# Side-chain swaps in a minibinder for V-type ATP synthase subunit D

How does a small protein cover a greasy surface while satisfying the polar groups around it? The target, bacterial V-type ATP synthase subunit D, presents leucine-rich helices bordered by charged side chains and a loop with exposed backbone. Burying hydrocarbon is generally favorable, but a polar group that loses its water needs a new partner.

Target sequence: MTRTPTTRMGLLEVRGRADVASKGARLLRAKREVLAGELWKLTREVLAGRARLDEVLRGAVKALGLARALEGEEALASVALTAAREVPLQVSVRRVWGVPTPSVAAPALIRAADERGSSPTSWGLAGTEAARRHEEALEVLLRIASRELHLARLGEEIQATSRRINALEQLVLPALTAESGRIEAALEERDREDVVRLKRFRARRPRREASARRP

Starting binder, 63 residues: MSEFDRLFDDEEENGSDGARLLLELMYAAGIRFSPEELRALVEIVSDIRPESFDEFFDVHRRR

The predicted pose of the binder on its target:
Amino acid sequence: MTRTPTTRMGLLEVRGRADVASKGARLLRAKREVLAGELWKLTREVLAGRARLDEVLRGAVKALGLARALEGEEALASVALTAAREVPLQVSVRRVWGVPTPSVAAPALIRAADERGSSPTSWGLAGTEAARRHEEALEVLLRIASRELHLARLGEEIQATSRRINALEQLVLPALTAESGRIEAALEERDREDVVRLKRFRARRPRREASARRP
Amino acid sequence: MSEFDRLFDDEEENGSDGARLLLELMYAAGIRFSPEELRALVEIVSDIRPESFDEFFDVHRRR
Repeated sequence: MTRTPTTRMGLLEVRGRADVASKGARLLRAKREVLAGELWKLTREVLAGRARLDEVLRGAVKALGLARALEGEEALASVALTAAREVPLQVSVRRVWGVPTPSVAAPALIRAADERGSSPTSWGLAGTEAARRHEEALEVLLRIASRELHLARLGEEIQATSRRINALEQLVLPALTAESGRIEAALEERDREDVVRLKRFRARRPRREASARRP
Repeated sequence: MSEFDRLFDDEEENGSDGARLLLELMYAAGIRFSPEELRALVEIVSDIRPESFDEFFDVHRRR
């Protein structure tokens, strides 16, 4: 905000700063274009993931309904309690466009038939299939979770980049252009004043010298 | 008298649809995670909302 002197050097300084700001805005626009492309790709992956999750959830609902019809609610509840287990997760932090973002490695959650206890008293095929489909749904949910968070973070970076572009183009560059114009106008006025002064000075000098030659 | 709490009481803030889905799937699948892992998961899944969400919960509630 310090006013630049109304000199030729001051004008060059303002023009230099405008050039840097203009190049910065162009660089940020190029960055935003790249980020927008990445956003588009990631959005497609997220939508495909959500579609897959919906498909698996509908399958799980259908399998549960069949299991209840064939095996009964009380028996399913008893089997579910005996099948519970703890599963370790790998939770890590990735940097997505410079932002630390939690990420989960998707574990293998779907159990093979012998991993459910292998008991003849385990409920029939319908109950086992319902459990398997819910395990699959959980696995899909965990797989898409970091993509969803990446999408959110990418959107935030695009918005931040857009704010920087707007500041440069709507505030910084117009201010520098106005300052440049102010300096140019001041320099032009000085030049006009000097030319007028010089013409008046020359006109008087030739006339005075001719007059001084009179005897 | 904070009417702000009523306006802030959107369902997504108290138990996001993603977190509810996670917990129901964990229960139905018989899978548990440590408290620290679960806390991280809840944050990560908070914005997920499948289109079949209401159908899923209607079936799991039964009544």

All structures and binding effects here are computed, and none is measured. Each mutant is made from the baseline, the best design so far, and its swaps carry forward only if predicted binding improves.

## E51→I + V59→I

What do two isoleucines do in the binder's fourth helix? They reduce predicted binding. In the baseline, the backbones of E51 and V59 hydrogen-bond to target D54 and R68 respectively, and V59 touches target V61. The mutant cannot be placed reliably, so its contacts are unknown, and neither swap can be blamed alone.

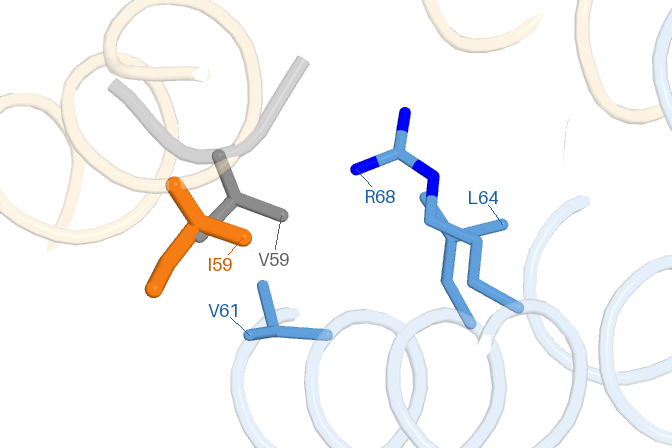
V59→I, with the old side chain in gray, the new one in orange, and target V61, L64 and R68 in blue. These views use one predicted model apiece and draw its polar contacts as dashes; some don't hold up in repeat predictions, and the text doesn't count them.

## G30→D

How does aspartate fare in the loop after the second helix? Predicted binding is reduced. G30 makes a backbone hydrogen bond with target R85, and the mutant has no dependable docking position. Glycine allows backbone shapes that other residues find costly, and this pairing may need one.

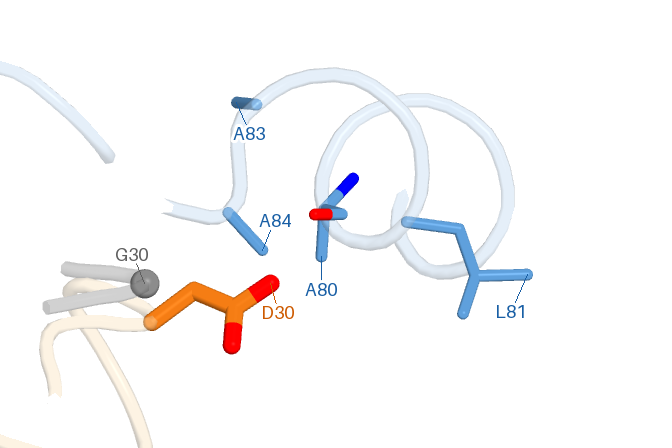
G30→D beside target A80, L81, A83 and A84.

## A29→S + F56→R + R62→E

What follows from changing the second helix, fourth helix and tail together? Predicted binding drops. Originally, A29 rests against target H134 and E135, F56 against target L57, V61 and H134, and R62 forms a salt bridge with target E73. The new arrangement is uncertain. Putting charge on F56's largely nonpolar patch is one plausible cost, though the swaps are not separated.

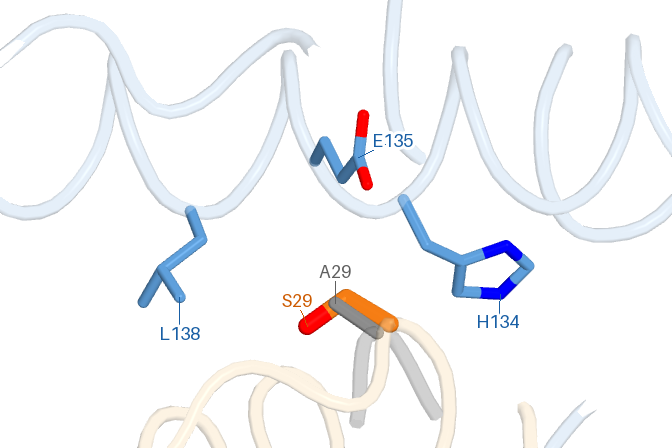
A29→S with target H134, E135 and L138.

## R32→F

Does an aromatic ring at this loop position matter? Predicted binding is essentially unchanged. Arginine and phenylalanine both hydrogen-bond through their backbone to that of target R85 and V87, which probably explains the tolerance. The baseline keeps R32.

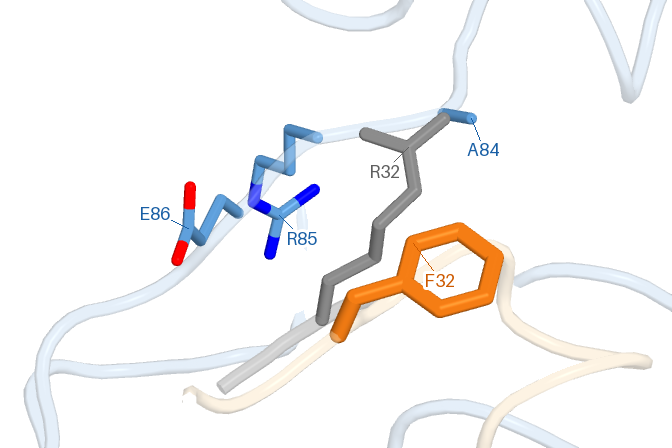
R32→F near target A84, R85 and E86.

## A28→V

What happens when this second-helix alanine becomes valine? Predicted binding improves, and the mutant becomes the baseline. Both residues touch target H134, but valine's extra methyl groups may cover the ring better. Elsewhere, binder E55 gains contact with target V61, and binder V59 with target L64, while binder R62 no longer sits close to the like charge of target R68.

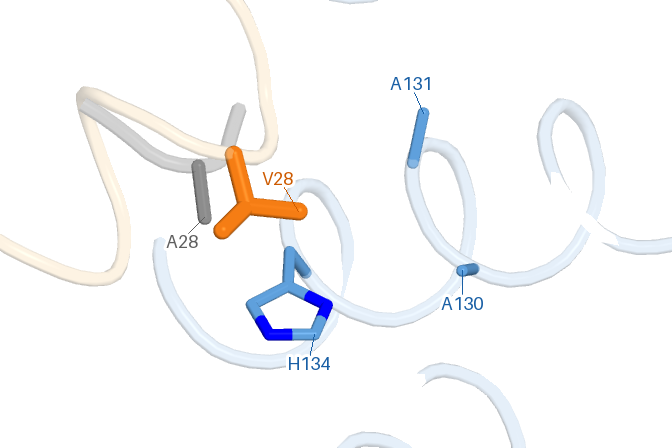
A28→V alongside target A130, A131 and H134.

## P50→S + R63→L

What comes of serine before the fourth helix and leucine at the chain's end? The pair improves predicted binding and is carried forward. P50 lies against target L53 and L57, whereas S50 hydrogen-bonds to target D54. R63 only grazes the target, whereas L63 settles against target L64 and R68. Binder Y27 also reaches target A80, and binder F53 target L57. Either the hydroxyl's pairing with a carboxylate or the new nonpolar contact could account for the gain.

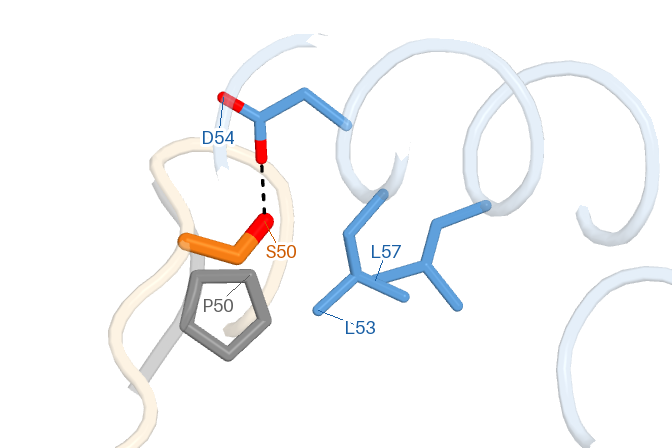
P50→S with target L53, D54 and L57.

## D9→A + Y27→D + H60→D

How does the binder respond when its helices lose one aspartate and gain two? Predicted binding is greatly reduced. Position 9 has no lasting target contact either way, and D27 mostly gives up tyrosine's contact with target A80. H60 touches target L64 and hydrogen-bonds to target H134, while D60 instead forms a salt bridge with target R68. That bridge apparently cannot repay the combined losses.

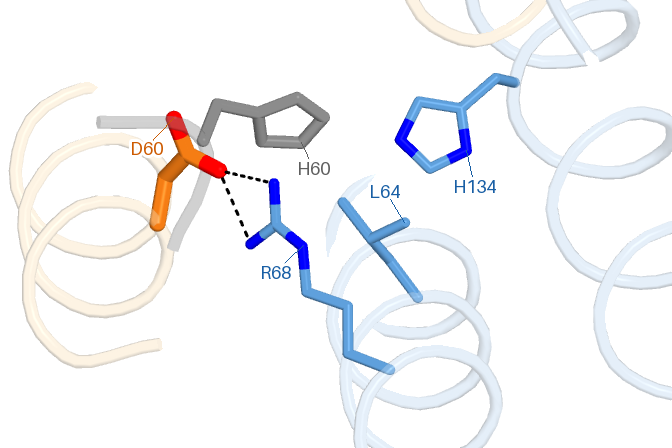
H60→D among target L64, R68 and H134.

## V45→Y

What does tyrosine do in the third helix? It sharply reduces predicted binding. V45 touches target L141, while Y45 spreads over target L141, L142 and A145 and hydrogen-bonds to the target backbone. However, binder I44 loses target P102, binder I48 loses target L141, and binder E43 loses its salt bridge with target R153. The bulky ring may gain its contacts by displacing its neighbors.

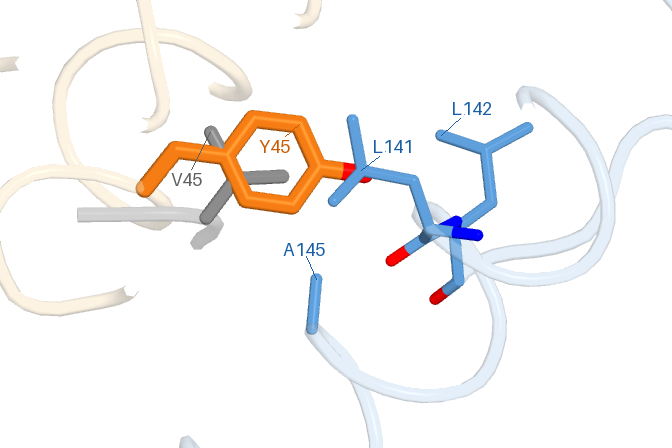
V45→Y next to target L141, L142 and A145.

## I48→F

How does phenylalanine compare with isoleucine in the loop after the third helix? Predicted binding falls. I48 sits against target L141, I144, A145 and E148. F48 adds target R50 and L53 but leaves A145, and the same E43 and I44 contacts disappear from the binder as with Y45. Extra bulk again seems to disturb the surrounding fit.

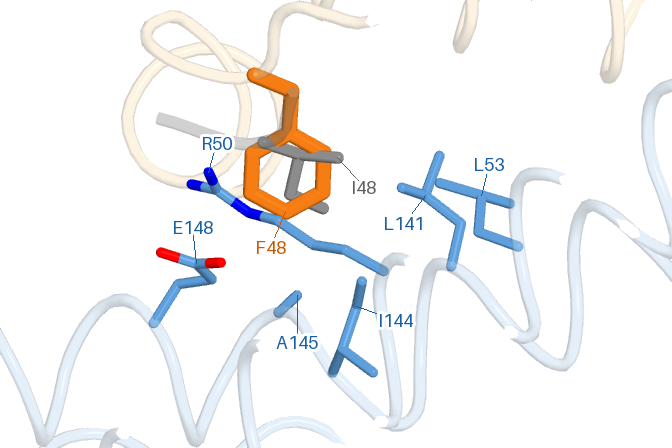
I48→F with target R50, L53, L141, I144, A145 and E148.

## F33→L + R62→M

What results from leucine ahead of the third helix and methionine in the tail? This mutant has reduced predicted binding. F33 spans target V87, L89 and L138, of which L33 retains only L89. Binder position 62 touches target R68 either way. Losing the ring's reach looks the likelier cause, although neither swap is tested alone.

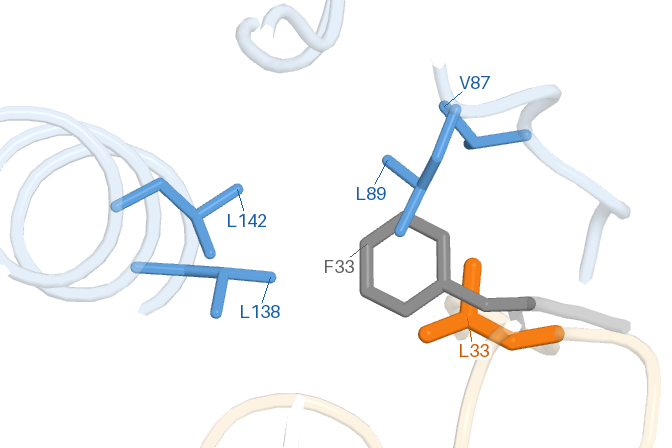
F33→L near target V87, L89, L138 and L142.

## I44→L

Does moving a side-chain branch in the third helix make a difference? Predicted binding stays about the same. Both isomers touch target P102, and leucine trades target A145 for V104 and L149. One set of nonpolar contacts seems as good as the other, and I44 stays.

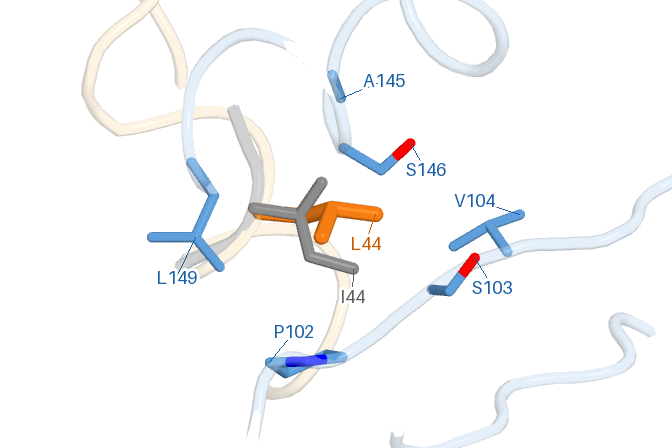
I44→L amid target P102, S103, V104, A145, S146 and L149.

## A29→L + E51→A + L63→V

What if a second-helix residue grows while two later residues shrink? Predicted binding falls steeply. L29 reaches target L138 but lacks alanine's backbone hydrogen bond to target R111. A51 loses the backbone bond to target D54, and V63 loses leucine's hold on target L64 and R68. Crowding at binder position 29 is plausible, but every swap here gives something up.

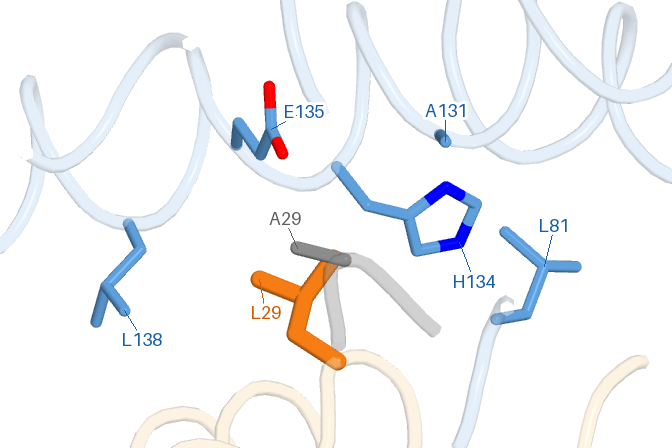
A29→L with target L81, A131, H134, E135 and L138.

## L21→E + D47→P + I48→K

How does glutamate in the second helix combine with proline and lysine after the third? The result is a large reduction in predicted binding. In the baseline, L21 and I48 both touch target L141, and D47's backbone hydrogen-bonds to target R50. No trustworthy placement emerges for the mutant. Charges probably suit this oily surface poorly, and proline may also distort the loop.

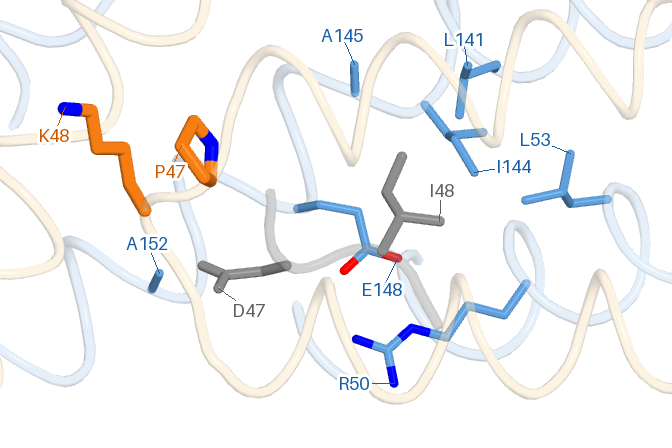
I48→K and D47→P, overlaid on the baseline's pose, with target R50, L53, L141, I144, A145, E148 and A152.

## E11→A + E51→P + V59→A

What do two helical alanines and a proline at the start of the fourth helix bring? Predicted binding is improved, and all three join the baseline. Position 11 has no persistent target contact before or after. P51 gives up the backbone bond to target D54 but removes a negative charge beside it, and proline often suits a helix's first turn. A59 loses target L64 while keeping target V61 and the backbone bond to target R68. Charge relief may help, but it is no guarantee, since the mutants containing I51 and A51 also remove that charge.

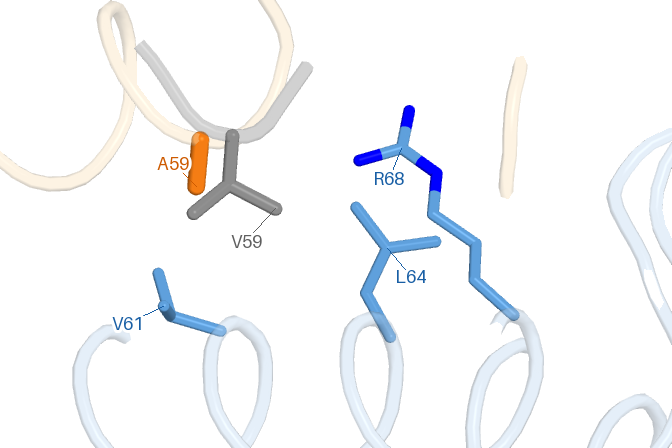
V59→A beside target V61, L64 and R68.

## S34→K

What does lysine do just before the third helix? It leaves predicted binding about level, so S34 stays. Serine only brushes target E86, while lysine lies against it without an evident salt bridge. The added contact appears to be worth little.

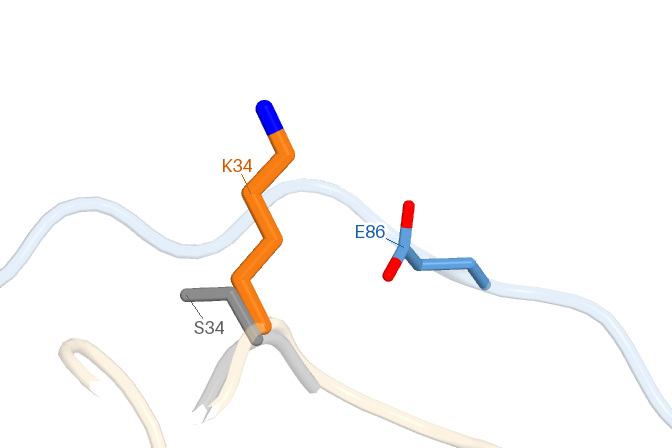
S34→K with target E86.

## The final design and what the target wants

The best design carries E11→A + A28→V + P50→S + E51→P + V59→A + R63→L. Its predicted binding is greatly improved over the start, and its interface is modelled with confidence.

Final sequence: MSEFDRLFDDAEENGSDGARLLLELMYVAGIRFSPEELRALVEIVSDIRSPSFDEFFDAHRRL

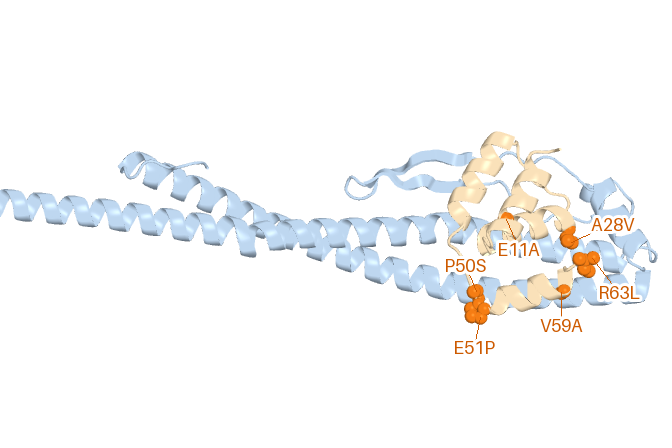
The final complex, with the target in pale blue, the binder in pale orange, and side chains that differ from the start as orange spheres.

The predictions favor a nonpolar face of well-matched size. Binder L21, L22, L25 and M26 cover the target helix around L138 and L141, while binder I31, F33, L41, I44 and I48 extend the coverage. Binder F53 and F56 lay rings against target L57, and binder V28 and H60 meet target H134. Valine at 28 is the only gain isolated by a single swap.

At the polar edge, the predictions favor backbone pairing from binder G30 and position 32 to target R85 and V87, with either arginine or phenylalanine at 32. On evidence from combined swaps, they also favor a small binder residue at 29, a ring at 33, histidine at 60, and serine and proline at 50 and 51 near acidic target D54. They disfavor aspartate at binder position 30, aromatic bulk at 45 or 48 even when it adds contacts, and probably charges at 21, 48 and 56.